The starting design was a 63-residue helical minibinder set against a cytochrome c domain-containing protein. All structures and binding changes here came from computer predictions, and none was measured.

Target: MRIFGAVALAAVALASPAAAQSSPFSEPPAPRAGQYSDTSSPTLGDIMLTTQLRHIKVWFAGRTGNWRLLQHEVATLQDTLIRAALLYQGIPIEEVTKVDKPVMALIEAAKDKDSAKFQAAYGELNNACNSCHKAGGVEFIRIQTPNASPFGDQAYPSPPQ

Starting binder: MKSKREEYREAFDAIVEEAREILARADDDGSGPSDFMLKLMVVKIARKPPSLEFRQFVADSLQ

In silico complex, binder last:
Amino acid sequence: MRIFGAVALAAVALASPAAAQSSPFSEPPAPRAGQYSDTSSPTLGDIMLTTQLRHIKVWFAGRTGNWRLLQHEVATLQDTLIRAALLYQGIPIEEVTKVDKPVMALIEAAKDKDSAKFQAAYGELNNACNSCHKAGGVEFIRIQTPNASPFGDQAYPSPPQ
Amino acid sequence: MKSKREEYREAFDAIVEEAREILARADDDGSGPSDFMLKLMVVKIARKPPSLEFRQFVADSLQ
């Protein structure tokens, strides 16, 4: 009984490609699921939820003319996309690059304080979001201009001078 | 003997320089790449190395 338990543990160790570990020129064995799992690694869904929250705040910042908040939130949105693309290798980089021009246009609209330019650039951002979702086989996740803010505790207009 | 963090920093710096060179060759109008495009090029290069631990180091370094 106890010899069987020790054999089972040795069998688990032998299930690792020991031949790959026995030579300095061998590739290391492929990591097993869970063994390389890190509790600090977010799921792609967790990252995209964060991206979604920033996407909402960009809209209300721009609609209320809080141009500093808009620039802050759109930069943070880009950072969440960089993290997603780095951690999830199935994300097509060429689709993520489509976010660059809409974001540059949003930043330009903020510098110009131009609401029409902002609204046009925001529409193009939505197109880039949906293009990537289609390419990733998740077209049923469709991004649109938000109807309302879920952040009842945030005042979007800039504080008075 | 270099620590793992020192090896990662050196690898990251080399990738950043490679990314800058690639984007500089593609720069049609001399405006330079956005910070976002530079970070995406770093990601594209860094995906080829294998370890989740290194990719996490890159993620932290790009913040």

The binder's second helix supplied most of the interface. Its Phe36, Met37, Leu40 and Val43 covered a largely hydrophobic target surface that included Ile82, Ala85, Leu86, Val96 and Thr97. Around them, binder Ser34 hydrogen-bonded to target Asp100, Lys39 paired with target Asp79, and Arg47 reached the target's backbone. From the third helix, Arg55 and Val58 met target Leu86.

Each variant carried two replacements in the template, the best binder up to that point.

## Arg47Lys and Leu62Asn

Arg47 hydrogen-bonded to the backbone of target Ala85, Tyr88, Gln89 and Ile91, while Leu62 only grazed target Ile82. The variant was predicted to bind more weakly and could not be placed reliably. Lysine keeps the charge but probably cannot bridge backbone oxygens as arginine's broad guanidinium group does, though Asn62 may also have contributed.

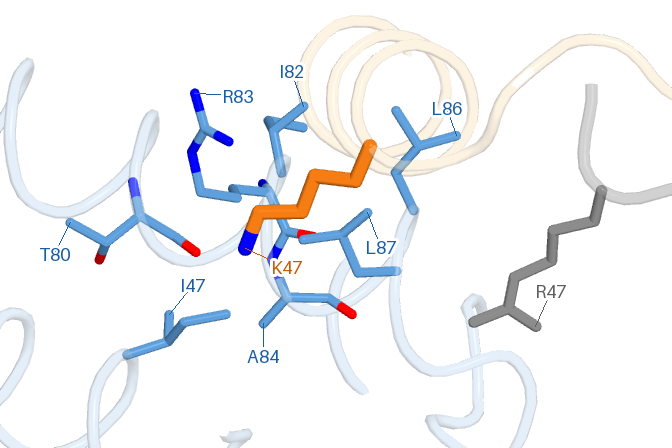
Arg47Lys overlaid on the template's pose near target Ile82, Arg83 and Leu86, with the old side chain gray, the new one orange and target residues blue. Here and below, any dashes link polar atoms that lie close in one sampled model; the text follows the consensus of the predictions, so the two can differ.

## Leu40Gly and Asp60Pro

Leu40 nestled against target Ile82, Val96 and Thr97; Asp60 had no lasting partner. This pair was expected to make a much weaker binder, and its position was uncertain. Glycine would leave a hydrophobic patch uncovered, and both glycine and proline tend to destabilize helices.

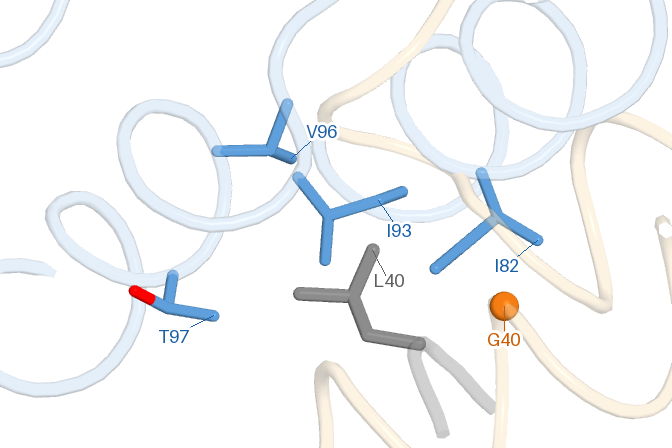
Leu40Gly overlaid on the template's pose, with target Ile82, Ile93, Val96 and Thr97.

## Val43Phe and Arg47Asn

Val43 rested on target Ala85 and Leu86, one helical turn from Arg47 and its backbone hydrogen bonds. Predicted binding was far weaker, with no dependable arrangement of the complex. The phenyl ring may have crowded the interface, and asparagine was probably too short to stand in for arginine.

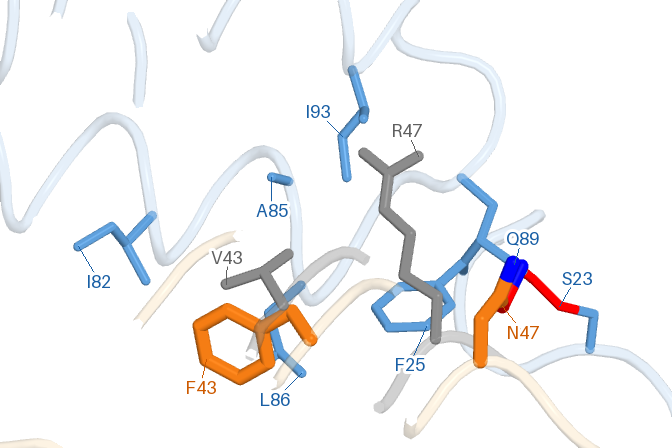
Val43Phe and Arg47Asn near target Ala85, Leu86, Gln89 and Ile93.

## Leu40Asp and Arg47Phe

These replacements removed the leucine lying against target Ile82 and Val96 and the arginine bonded to the backbone around target Tyr88. The variant was expected to be a far weaker binder, and no clear pose emerged. Both sites plausibly suffered: aspartate is costly to bury among hydrophobic groups, and phenylalanine's ring cannot donate conventional hydrogen bonds.

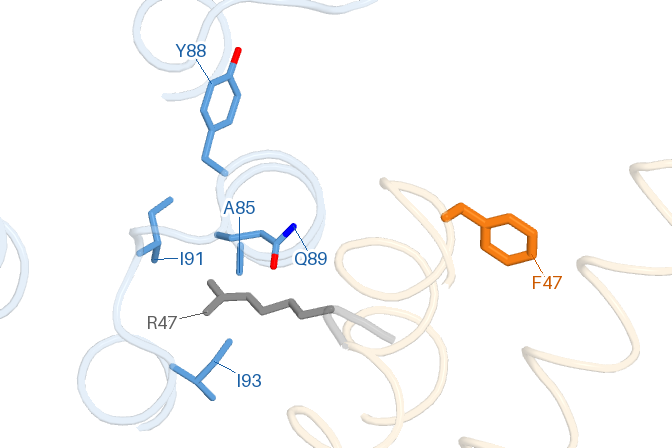
Arg47Phe overlaid on the template's pose, with target Ala85, Tyr88, Gln89, Ile91 and Ile93.

## Met37Leu and Leu40Asp

Met37 lay across target Thr97 and Asp100, beside Leu40's hydrophobic patch. The variant was predicted to bind much more weakly, and its placement was unreliable. A buried charge at position 40 was again the likelier cause, although the milder Met37Leu was never tried alone.

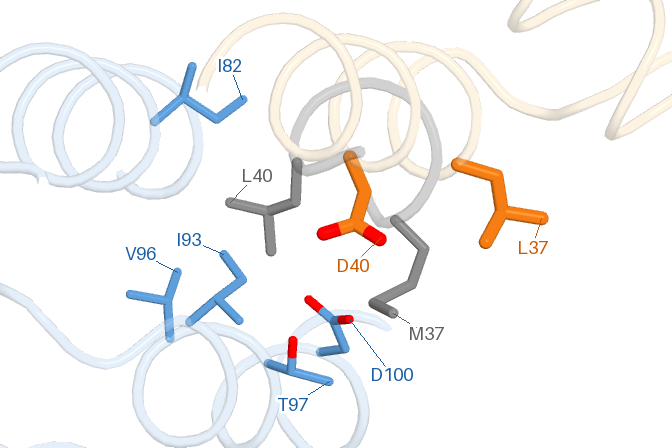
Met37Leu and Leu40Asp near target Ile82, Val96, Thr97 and Asp100.

## Leu52Phe and Ala59Asn

In the third helix, Leu52 brushed target Ser41 and Leu87, and Ala59 skimmed target Arg83 and Leu86. Predicted binding was essentially unchanged. Asn59 settled against Arg83 and Leu86, while Phe52 found no consistent partner, suggesting that this edge tolerated larger side chains without rewarding them.

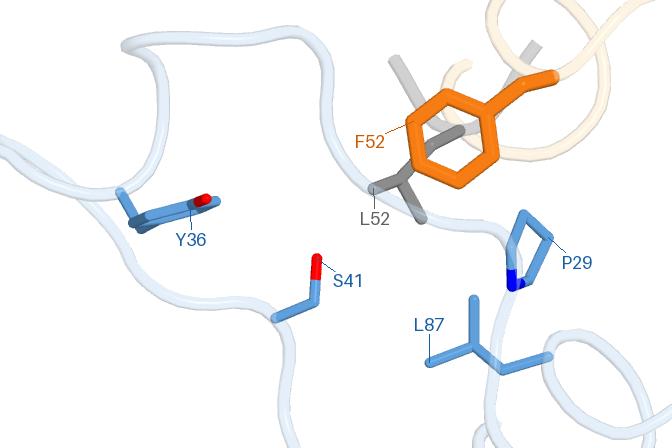
Leu52Phe with target Pro29, Tyr36, Ser41 and Leu87.

## Met37Asn and Gln63Tyr

Met37 covered target Thr97 and Asp100, whereas the terminal Gln63 made no sustained contact. The result was expected to be a weaker binder, with an unresolved pose. Short, polar asparagine may have covered Thr97 poorly, though an effect of the tyrosine could not be excluded.

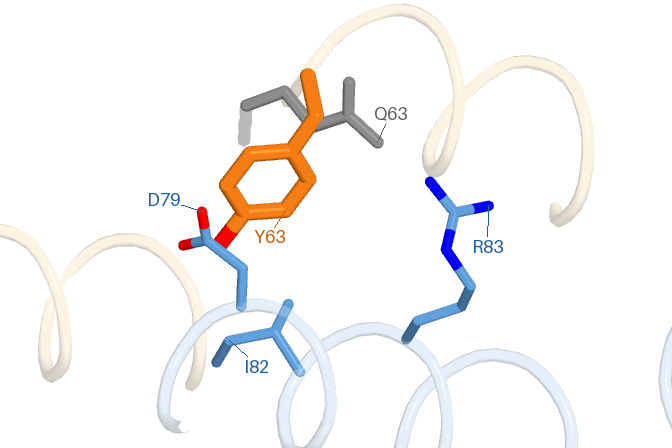
Gln63Tyr with target Asp79, Ile82 and Arg83.

## Ser34Tyr and Arg55Tyr

Ser34 hydrogen-bonded to target Asp100. Arg55 bonded to the backbone of target Leu86 and leaned on Leu86 and Gln89. The variant was predicted to bind more weakly. Neither tyrosine held a contact, and the binder shifted, taking Val58 off Leu86 and bringing binder Arg25 into a salt bridge with Asp100. The bulky rings apparently could not reproduce the original polar links.

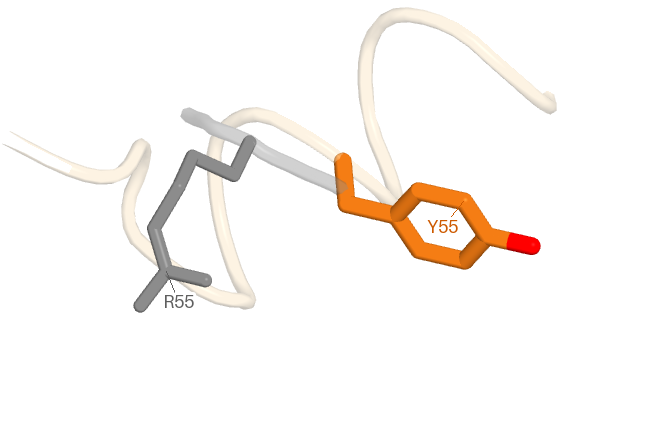
Arg55Tyr with the old binder overlaid on the new pose, and no target residue near enough to draw.

## Phe12Leu and Val43Ala

Phe12, in the first helix, had no regular contact with the target, while Val43 touched target Ala85 and Leu86. This variant was expected to be a stronger binder and became the template.

Ala43 kept both partners, and Leu12 stayed off the interface. Binder Phe36 now reached target Leu81, and Arg47 added contact with Leu86 and a hydrogen bond from its own backbone to Gln89, although Arg55 no longer leaned on Leu86. Small, helix-friendly alanine may have let the helix sit more snugly, but Leu12 could also have helped through the binder's fold.

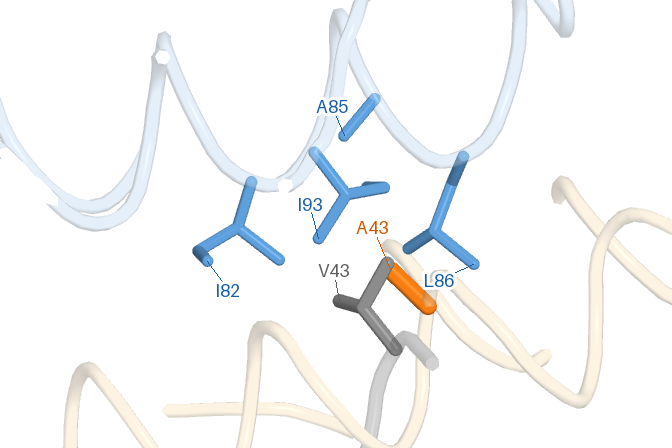
Val43Ala with target Ile82, Ala85, Leu86 and Ile93.

## Ser34Thr and Arg47Gln

In the new template, Ser34 still bonded to target Asp100, and Arg47 to the backbone from target Ala85 to Ile91. The variant was predicted to bind more weakly. Thr34 preserved its hydrogen bond and added contact with target Met104. Gln47 kept links to Ala85 and Gln89 but lost Tyr88, Ile91 and Ile93, which probably outweighed any benefit of threonine.

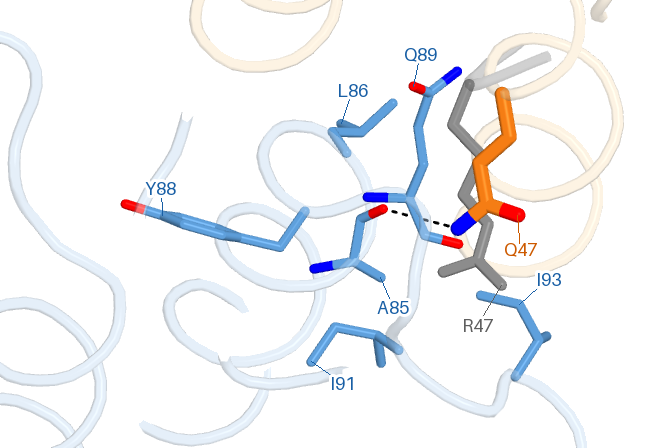
Arg47Gln with target Ala85, Tyr88, Gln89, Ile91 and Ile93.

## Ser34Thr and Leu52Phe

Ser34, the partner of target Asp100, was replaced along with Leu52, which lightly touched target Ser41 and Leu87. The variant was expected to bind about as well as the template. Thr34 again reached Met104, and Phe52 spread across target Pro29, Arg32, Ser41 and Leu87. Meanwhile, binder Arg47 lost contact with Leu86 and Arg55 lost a hydrogen bond to Leu87's backbone, perhaps offsetting those gains.

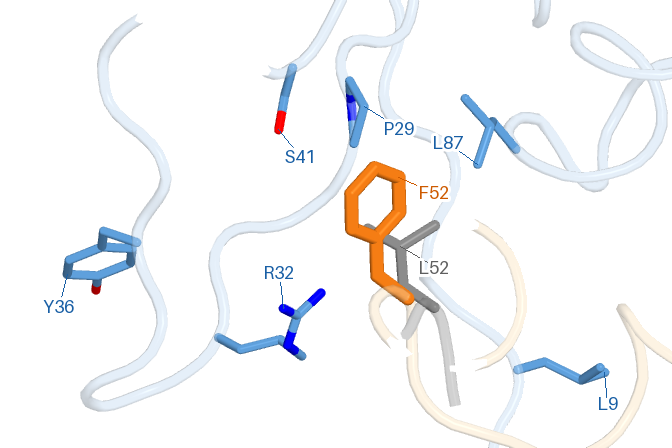
Leu52Phe with target Pro29, Arg32, Ser41 and Leu87.

## Arg47Gln and Leu52Phe

This variant altered both Arg47's backbone network and Leu52's faint contact with target Ser41 and Leu87. It was expected to be a weaker binder. The pose shifted, and Phe52 met target Pro31, Ser41 and Leu87, while position 47 retained only hydrogen bonds to Ala85 and Gln89. Since Phe52 had appeared in two neutral variants, glutamine was the likelier cause.

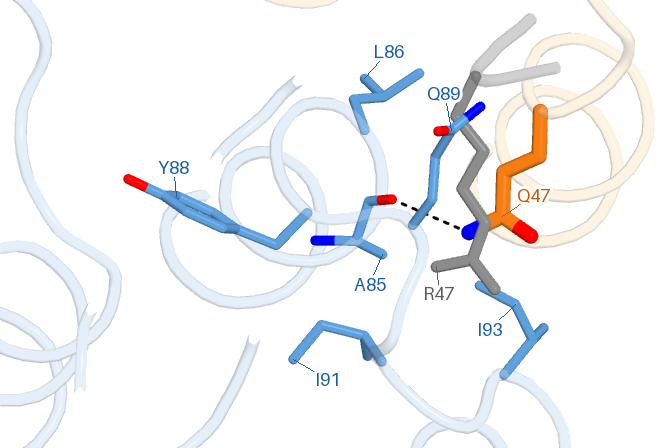
Arg47Gln with target Ala85, Leu86, Tyr88, Gln89 and Ile91.

## Phe36Trp and Glu53Leu

Phe36 sat among target Gln78, Leu81, Ile82, Val99 and Asp100; Glu53 had no steady partner. The variant was predicted to bind far more weakly. Yet Trp36 kept those neighbors, added Val96 and hydrogen-bonded to Gln78's backbone, while Leu53 stayed clear of the target. Binder Ala43 lost Ala85 and Arg55 lost its bond to Leu87, hinting that the larger ring disturbed the fit, but the contacts did not explain so large a drop.

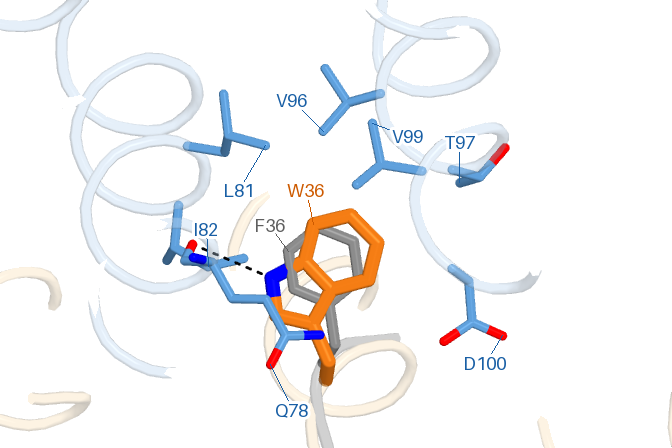
Phe36Trp with target Gln78, Leu81, Ile82, Val96, Val99 and Asp100.

## Leu40Met and Arg55Phe

Leu40 was surrounded by target Ile82, Ile93, Val96 and Thr97, and Arg55 bonded to the backbone of target Leu86 and Leu87. A much weaker binder was expected, with no trustworthy pose. Phenylalanine could not supply those bonds, and flexible methionine may have filled the patch less well than branched leucine.

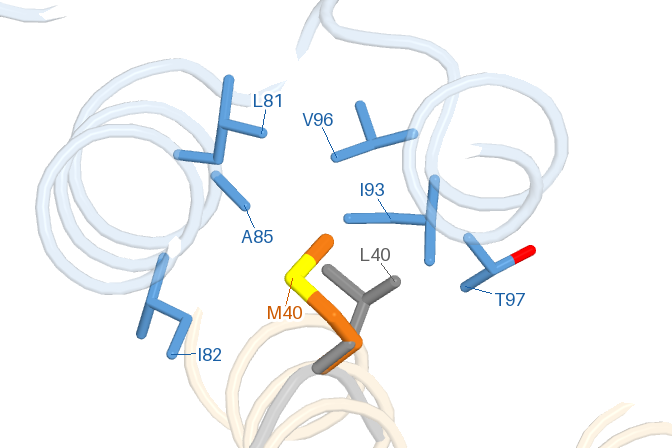
Leu40Met with target Ile82, Ile93, Val96 and Thr97.

## Met37Val and Arg47Gln

Met37 spanned target Thr97 and Asp100, while Arg47 held the backbone around target Tyr88. Together, the replacements were predicted to weaken binding. Val37 touched Asp100 but no longer Thr97, and Gln47 again missed Tyr88 and Ile91. Both shorter side chains seemed to lack the necessary reach.

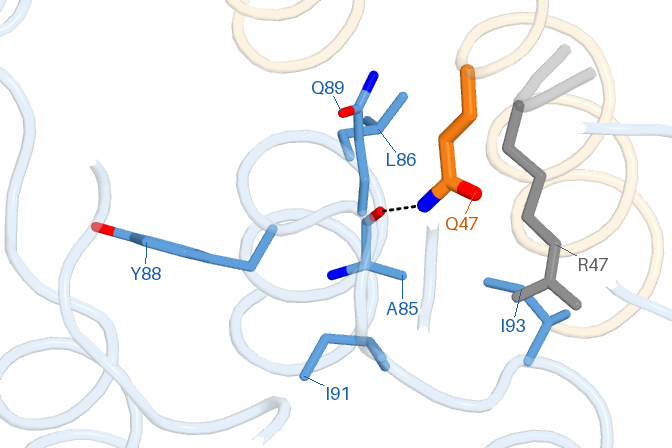
Arg47Gln with target Ala85, Tyr88, Gln89 and Ile91.

## Leu40Met and Glu53Asp

Leu40, lying between target Ile82 and Val96, was replaced along with Glu53, which had no persistent contact. The variant was predicted to bind much more weakly and could not be positioned with confidence. This second setback with methionine suggested that shape mattered as well as hydrophobicity, though aspartate might also have destabilized the third helix.

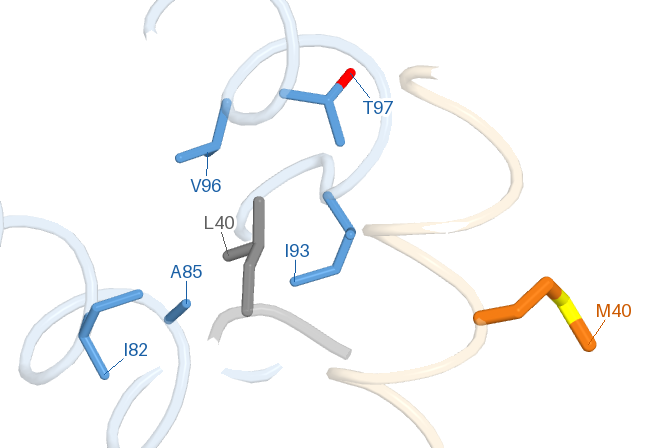
Leu40Met overlaid on the template's pose, with target Ile82, Ala85, Ile93 and Val96.

## Lys39Glu and Leu62Val

Lys39 rested against target Ile82, and Leu62 brushed target Ile82 and Leu86. The variant was expected to be a far weaker binder, and its pose was doubtful. Glutamate may have been repelled by target Asp79, Lys39's salt-bridge partner in the starting design. The valine's contribution remained unknown.

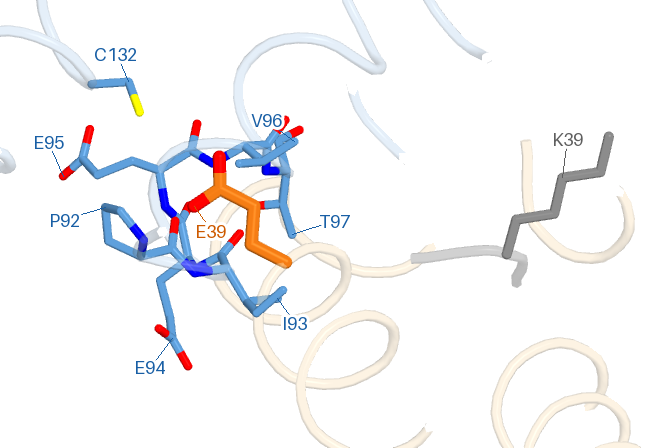
Lys39Glu overlaid on the template's pose, with target Ile93, Glu94, Val96 and Thr97.

## Ser34Thr and Pro49Asn

Both residues sat in loops, Ser34 bonding to target Asp100 and Pro49 just reaching target Gln89. The variant was predicted to bind much more tightly and became the template.

Thr34 kept the hydrogen bond and added contact with Asp100 and Met104, presumably through its extra methyl group. Asn49 had no stable partner, while binder Phe36 lost Leu81 and Ala43 lost Ala85. Threonine had made the same contacts in earlier variants without a predicted gain, so the contacts alone did not explain this one. Removing proline may have relaxed the loop, but neither replacement was isolated.

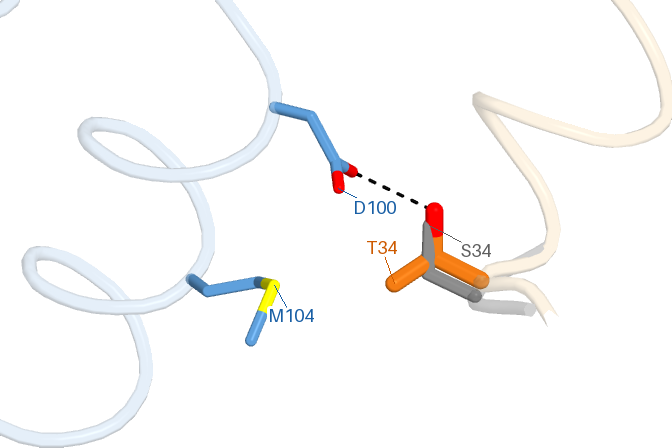
Ser34Thr with target Asp100 and Met104.

## The final design

The best design carried Phe12Leu, Ser34Thr, Val43Ala and Pro49Asn. It had a confidently modelled interface and was predicted to bind far more tightly than the starting design.

Final binder: MKSKREEYREALDAIVEEAREILARADDDGSGPTDFMLKLMVAKIARKNPSLEFRQFVADSLQ

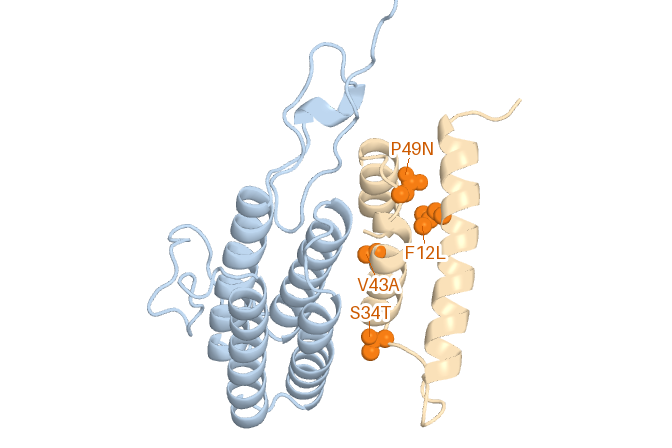
The final complex, with the target pale blue, the binder pale orange and the side chains that differ from the start as orange spheres.

## What this target wants

The predictions favored a closely fitted hydrophobic center: binder Phe36 and Leu40 against target Ile82 and Val96, Met37 reaching Thr97, and a small residue at 43 over Leu86.

Around that center, they favored a small hydroxyl-bearing residue at binder position 34 for target Asp100, and lysine at 39 for Asp79. Arginine suited position 47, bonding to the backbone of Ala85, Tyr88, Gln89 and Ile91, and position 55, bonding to that of Leu86 and Leu87. The final design also paired binder Asp60 with target Arg83. Leu12 and Asn49 accompanied the predicted gains without steadily touching the target.

Because replacements came in pairs, the firmest warnings were the repeated ones: every variant that replaced Met37, Leu40, Arg47 or Arg55 was predicted to bind more weakly. More tentatively, the predictions argued against larger aromatic rings at 34, 36 and 43, a negative charge at 39, and changes to Glu53 or Leu62. Extra contact at the edge, as at position 52, brought no predicted benefit.